User: The target is a KaiB domain-containing protein from Rhodospirillales, possibly just one domain of it: MLGRGRHRSLSPYGHIKLALFVDGGLLSTFVLKQVDDLKEEFDIQDDQLTTYNVRDDIEVAMEYNIIACPTLVRLDVRPPRFLIGELRNRAMVLAFLNINAADGKQG

The starting design is an 88-residue minibinder: SKKEELKELRKEVLDLNKEIHELRIKKGLPPFQPPPDFMHELEDMSEERQIKALKILIRMLREVVENPGEEPPDDEFWAELRRRVREQ

Backbone model:
């Protein structure tokens, strides 16, 4: 079981690249914690997710047309896919993570 | 410049959305979710068109902030934005 979370080809989510855009508000702070839980549950590594504060990184937010925070972005698909707001709705989170470039099943 | 104006307009949109989110948290309501199609439509617009679209969006967001309890359902808000943007 040597570093199971570090073998991305064995994880169904090892190919996912994420950006999280936050703004320092209460909802963004809440989502930062939810994202930590999500990374643990789905074995998403630190190098798969970058967090941007839009007050510090407006040019990155412009690049991805971010107009609301918090926003989680799937960068590994074209066009990028977005999940806006808090991550309480598990069905929406699962659908977002299961957007599959190879199969298209959302679940 | 157009790029600097776009930067300022996007900051304003983000600030207004943050304010709306804080109001919605107090009411237990979800935040706005921009339709993916609109996000891609913005990307395809010239800088001049983006400036005009963002100014319309800012005006509509300010109406939400300033008129609590009178806001349209979210899907109607985004549909109306698209309509106004197309009419420019």
């Amino acid at each position: 079981m040597l570093g199971r979370g570090r073998h991305r080809s064995l994880s169904p989510y090892g190919h996912i690249k994420l950006a999280l855009f936050v703004d320092g508000g209460l909802l963004s702070t809440f989502v930062l914690k939810q994202v930590d839980d999500l990374k643990e549950e789905f074995d998403i590594q630190d190098d798969q997710l970058t967090t941007y504060n839009v007050r510090d990184d407006i040019e990155v937010a412009m690049e991805y047309n971010i107009i609301a925070c918090p926003t989680l972005v799937r960068l590994d698909v074209r066009p990028p896919r977005f999940l806006i707001g808090e991550l309480r709705n598990r069905a929406m989170v699962l659908a977002f993570l299961n957007i599959n470039a190879a199969d298209g099943k959302q679940g | 410049s157009k790029k600097e104006e776009l930067k300022e307009l996007r900051k304003e949109v983000l600030d207004l959305n943050k304010e709306i989110h804080e109001l919605r948290i107090k009411k237990g309501l979800p935040p706005f979710q921009p339709p993916p199609d609109f996000m891609h439509e913005l990307e395809d617009m010239s800088e001049e068109r983006q400036i005009k679209a963002l100014k319309i969006l800012i005006r509509m967001l300010r109406e939400v902030v300033e008129n609590p309890g009178e806001e349209p359902p979210d899907d109607e808000f985004w549909a109306e934005l698209r309509r106004r943007v197309r009419e420019q």

Where do they meet?

Reply: The binder's first helix lies along the target's Ile58, Met62, the stretch from Asn65 to Cys69, and Leu27. The following loop and second helix reach the target's Ile67, Phe82 and Ile84. Every structure and outcome here is a computed prediction, with no laboratory measurement behind it.

User: Each step alters the parent sequence, meaning the best binder so far. Will p.Lys11Thr/p.Lys18Ser let it engage the target more strongly?

Reply: No, less strongly, by prediction. In the binder's first helix, Lys11 rests against the target's Ile58 and Lys18 against its Asp23. The shorter replacements hardly reach either. Losing that reach may outweigh removing a positive charge near the target's Arg55, but the two substitutions cannot be judged separately. The parent sequence stays.

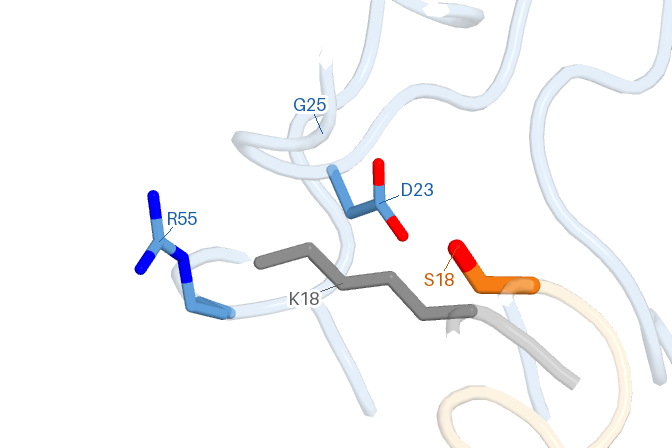
Position 18 in p.Lys18Ser, with the old side chain gray, the new one orange, and target residues Asp23, Gly25 and Arg55 blue. Only one of the repeated predictions is pictured each time, with dashes for its possible hydrogen bonds; only those that persist from model to model count as bonds in the text.

User: What happens to affinity when p.Lys26Glu is introduced?

Reply: Predicted affinity holds steady. Neither lysine nor glutamate at this first-helix position makes lasting contact with the target, which probably explains why reversing the charge matters so little. The substitution is not kept.

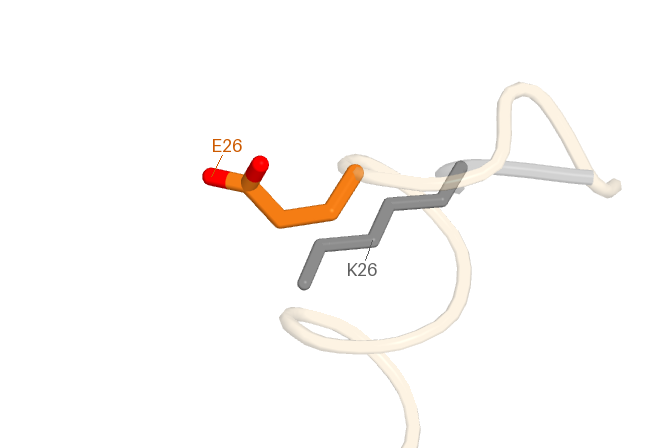
The p.Lys26Glu substitution, with no target residue near enough to be drawn.

User: After p.Pro31Gly, does the binder attach better?

Reply: No, it is expected to attach about as before. Pro31, in the binder's loop, leans on the target's Leu27, which glycine only grazes. Meanwhile the binder's Glu22 and His40 gain hydrogen bonds to the target backbone at Leu26 and Pro80, respectively, perhaps offsetting the loss. Proline stays.

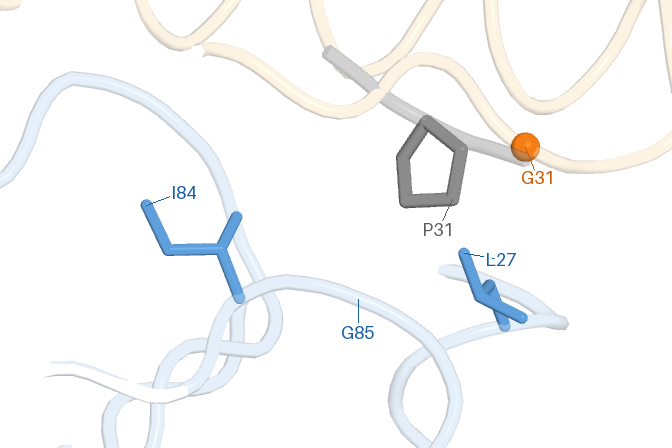
The p.Pro31Gly substitution beside target Leu27, Ile84 and Gly85.

User: With p.Met39Asp, would the binder hold on more firmly?

Reply: No, far less firmly in the prediction, which yields no reliable bound arrangement. Met39, in the binder's second helix, nestles among the target's Asn65, Ile66, Ile67 and Phe82. Aspartate is short and charged, so it likely cannot fill this largely greasy patch and is costly to strip of water. Methionine remains.

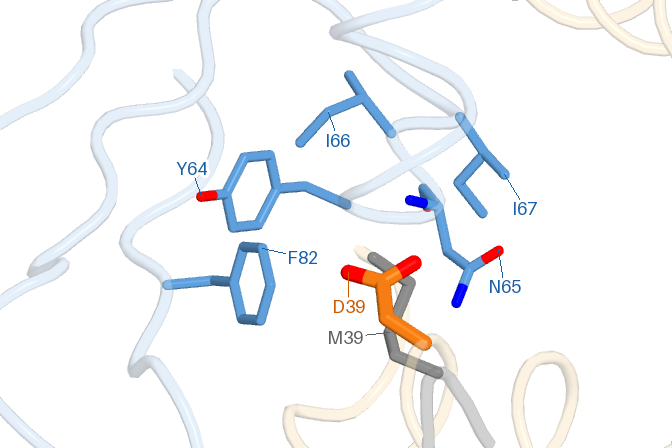
The p.Met39Asp substitution with target Tyr64, Asn65, Ile66, Ile67 and Phe82.

User: Will p.Met39Glu make the engagement stronger?

Reply: No, it is predicted to be much weaker, again without a trustworthy placement of the binder. Glutamate comes closer to methionine's length yet fares as aspartate does. That points to the negative charge, or the missing hydrophobic surface, more than to reach. The parent sequence is unchanged.

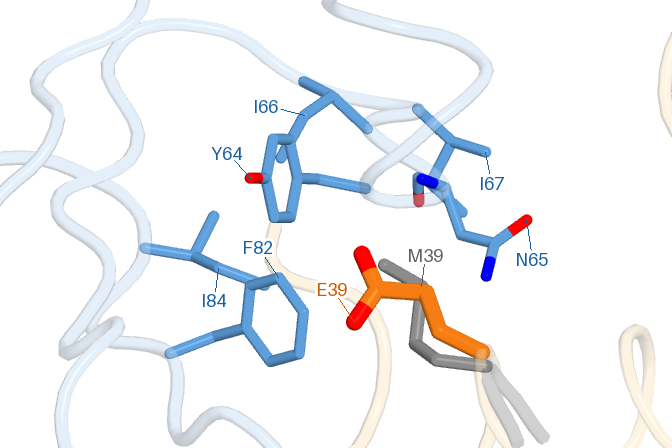
The p.Met39Glu substitution with target Tyr64, Asn65, Ile66, Ile67, Phe82 and Ile84.

User: What does p.Gln33Val do to affinity?

Reply: Computed affinity rises. Gln33, in the binder's loop, touches the target's Ile84 and hydrogen-bonds to its backbone. Valine gives up the bond but keeps the contact, and a compact nonpolar group plausibly suits an isoleucine neighbor better. The binder's Asn17 also shifts its hydrogen bond from the target backbone at Ile67 to Cys69, and the binder's His40 gains one at Pro80. Val33 joins the parent sequence.

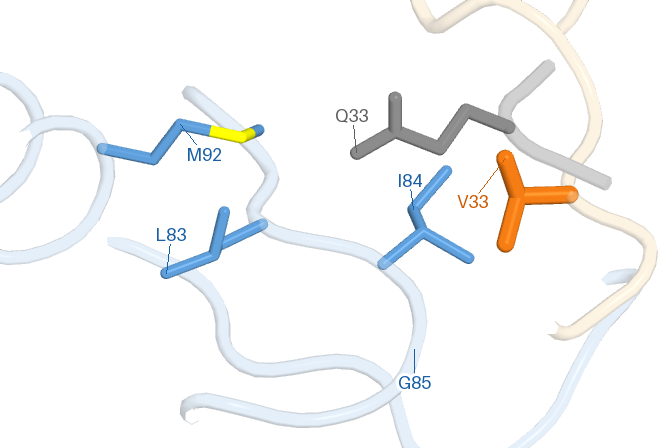
The p.Gln33Val substitution near target Leu83, Ile84, Gly85 and Met92.

User: Does the binder attach better after p.Ile25Tyr?

Reply: No, it is modelled as attaching less well. Ile25, late in the binder's first helix, sits against the target's Leu27, whereas tyrosine meets Leu26 and Phe30. The binder's Asn17 loses its hydrogen bond to the backbone of target Cys69, suggesting that the bulky ring nudges the helix out of place. Isoleucine is retained.

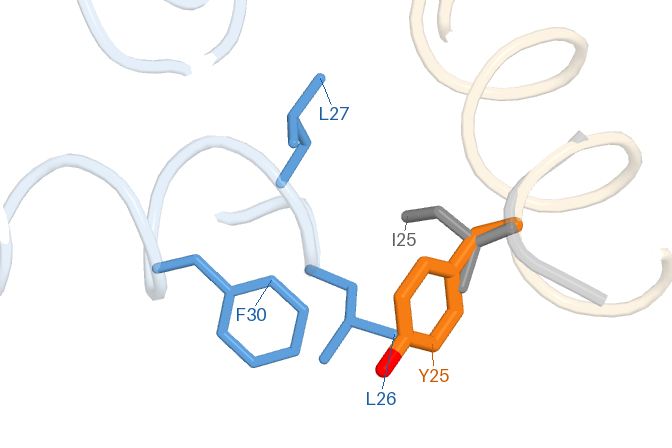
The p.Ile25Tyr substitution with target Leu26, Leu27 and Phe30.

User: Would p.Glu22Asp give a firmer hold?

Reply: No, the predicted hold is about as firm as before. Glu22, in the binder's first helix, has no consistent partner in this parent sequence. Aspartate touches the target's Leu26 and hydrogen-bonds to its backbone, but these added contacts bring no clear benefit, and it is not adopted.

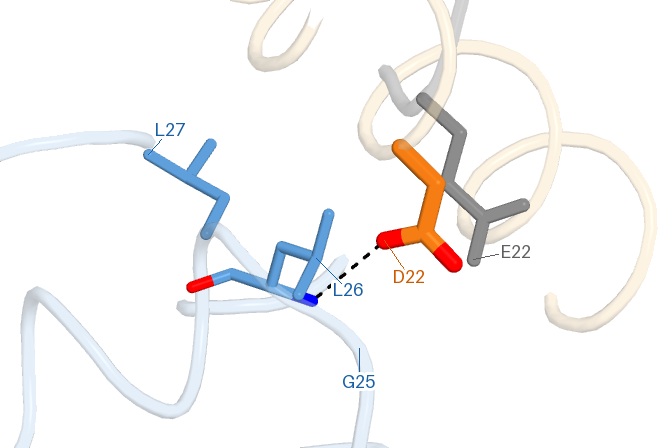
The p.Glu22Asp substitution beside target Gly25, Leu26 and Leu27.

User: Will p.His21Asn let the binder engage more strongly?

Reply: Yes, more strongly, according to the prediction. His21, in the binder's first helix, contacts the target's Leu27 and hydrogen-bonds to the backbone of its Cys69. Asparagine only brushes both, so the contacts do not explain the gain. A smaller side chain might let the surrounding surfaces settle together, but that is conjecture. Asn21 is carried forward.

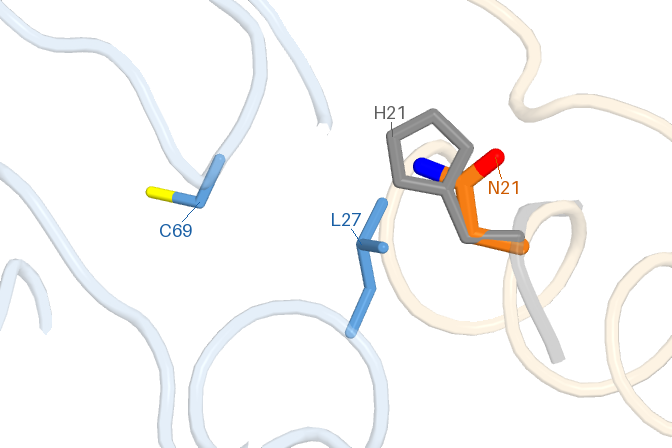
The p.His21Asn substitution with target Leu27 and Cys69.

User: What happens to affinity with p.Arg10Phe/p.Ile25Val?

Reply: Predicted affinity rises substantially. Arg10, in the binder's first helix, lies against the target's Met62 and Asn65 and hydrogen-bonds to the latter. Phenylalanine keeps both neighbors and extends to Ile66 and Ile67, while the binder's Glu43 now bonds to Asn65. Val25 touches the target's Leu26 and Leu27, just as Ile25 does in this parent sequence. An aromatic ring covering hydrophobic surface is a plausible explanation, but neither substitution is tested alone. Both enter the parent sequence.

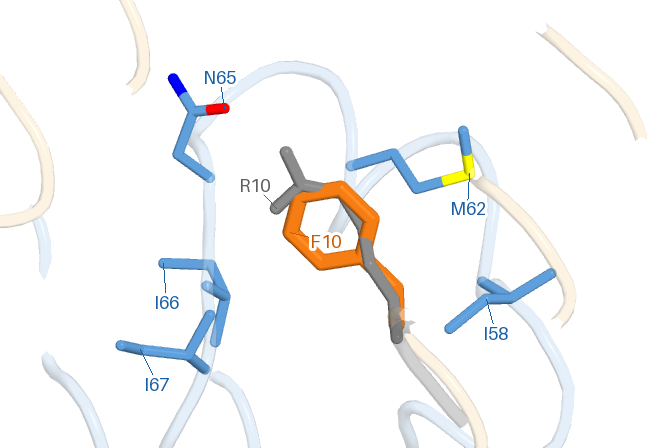
The p.Arg10Phe substitution among target Ile58, Met62, Asn65, Ile66 and Ile67.

User: After p.His40Asn, is attachment any better?

Reply: No, it is computed to be much the same. His40, in the binder's second helix, rests on the target's Pro79 and Phe82 and hydrogen-bonds to the backbone of Pro80. Asparagine preserves only the bond, so the ring's packing seems dispensable. Histidine stays.

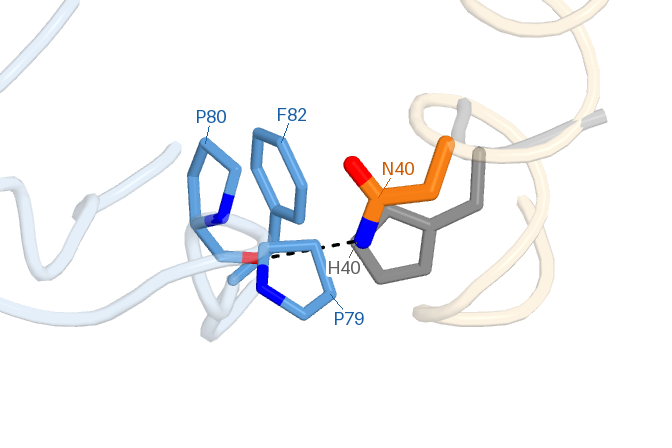
The p.His40Asn substitution with target Pro79, Pro80 and Phe82.

User: Would the binder hold more firmly with p.Leu14Glu/p.Glu22Val?

Reply: No, far less firmly by prediction, and no dependable complex emerges. The binder's Leu14 fits among the target's Val54, Ile66, Ile67 and Ala68, while its Glu22 here touches target Gly25 and Leu26 and bonds to the Leu26 backbone. Putting a charge into the hydrophobic cluster is the likelier cause, although valine's side chain also cannot make that bond, and the effects are not separated. Neither is kept.

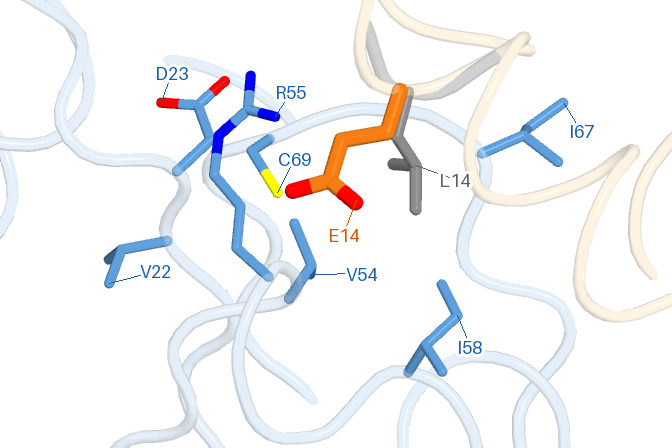
The p.Leu14Glu substitution, overlaid on the earlier design's pose, with target Val22, Asp23, Val54, Arg55, Ile58, Ile67 and Cys69.

User: Will p.Lys18Arg strengthen the engagement?

Reply: No, the expected strength is about equal. The binder's Lys18 now both touches the target's Asp23 and hydrogen-bonds to its backbone. Arginine loses the bond, keeps the contact and still places a positive charge near the target's Arg55. Either long basic side chain appears to serve, and lysine remains.

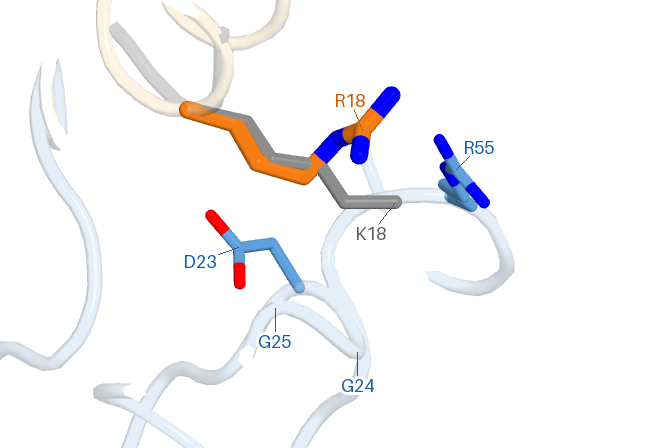
The p.Lys18Arg substitution near target Asp23, Gly24, Gly25 and Arg55.

User: How does affinity respond to p.Leu57Arg?

Reply: Modelled affinity falls. Leu57, in the binder's third helix, scarcely reaches the target's Ile67, whereas arginine presses against it. The binder's Met39 gains contact with target Ile66 and Ile67 but leaves Asn65, its Pro36 leaves Ile84, and its Glu43 loses the bond to Asn65. A long charged group beside this hydrophobic surface may unsettle the second helix. Leucine is retained.

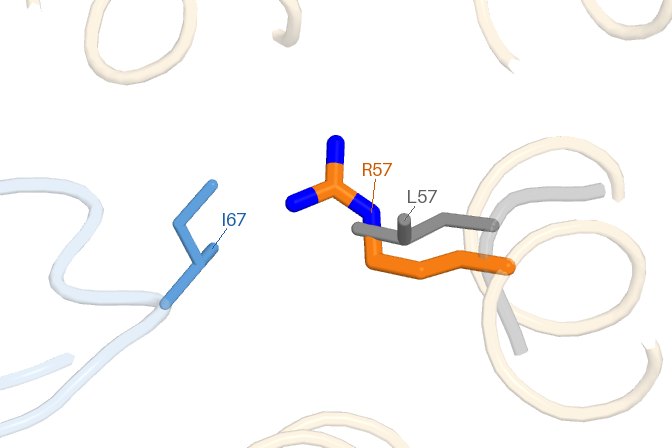
The p.Leu57Arg substitution beside target Ile67.

User: Does the binder attach better after p.Glu43Gly?

Reply: No, about as before, the prediction says. Glycine removes this second-helix residue's hydrogen bond to the target's Asn65, and the binder's Leu42 also slips off Asn65. Its Met39 gains contact with target Ile66 and Ile67, so the bond looks either minor or compensated. The parent sequence stands.

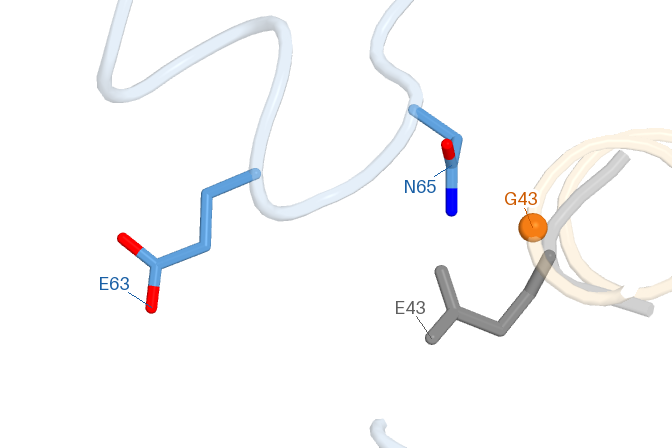
The p.Glu43Gly substitution with target Glu63 and Asn65.

User: Would p.Glu22Asp/p.Leu42Met make the hold firmer?

Reply: No, the predicted hold is about as firm. The binder's Asp22 keeps the contact and backbone bond with target Leu26 but lets go of Gly25, which the binder's Lys18 picks up. In the second helix, Met42 meets the target's Asn65 as leucine does. These conservative exchanges leave the interface much as it is, and neither is carried forward.

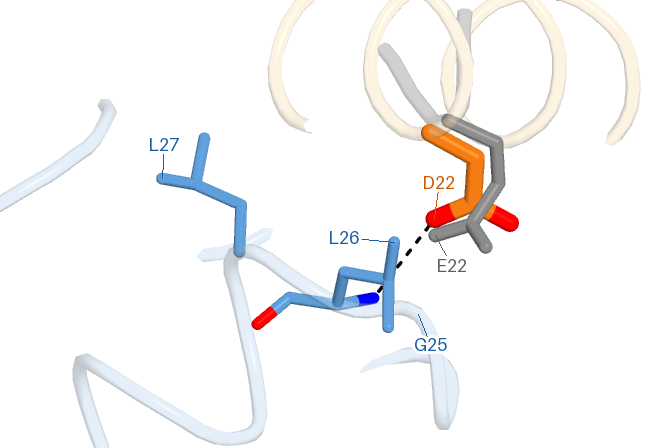
The p.Glu22Asp substitution alongside target Gly25, Leu26 and Leu27.

User: Which design is best overall?

Reply: The one carrying p.Arg10Phe/p.His21Asn/p.Ile25Val/p.Gln33Val. It is predicted to bind far better than the starting design, with a confidently modelled interface.

Its sequence is: SKKEELKELFKEVLDLNKEINELRVKKGLPPFVPPPDFMHELEDMSEERQIKALKILIRMLREVVENPGEEPPDDEFWAELRRRVREQ

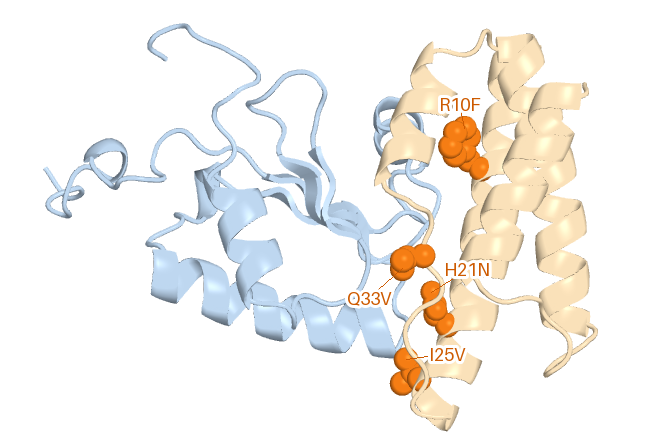
The whole final complex, with the target pale blue, the binder pale orange, and side chains that differ from the start as orange spheres.

User: What does this target want from a binder?

Reply: The predictions favor hydrophobic coverage around the target's Ile66, Ile67 and Ala68, extending to Met62 on one side and Phe82 and Ile84 on the other. On the binder, that means methionine at 39, valine at 33, leucine at 14 and phenylalanine at 10, though the evidence for the last two comes from paired substitutions. Near the target's Leu27, they favor modest size: asparagine at binder position 21, and valine or isoleucine at 25.

Around that center, the binder's Asn17 bonds to the target backbone at Cys69, and its Lys7 and Asp15 form salt bridges with target Glu59 and Arg55, though none of these is varied. Binder positions 26, 31, 40 and 43 tolerate the replacements tried, and position 22 accepts either acidic residue.

The predictions disfavor acidic side chains at binder position 39 and probably 14, arginine at 57, tyrosine at 25, and shortening the lysines at 11 and 18 together. Above all, they favor keeping charge away from the target's hydrophobic patch and fitting it with nonpolar side chains, even at the cost of a hydrogen bond.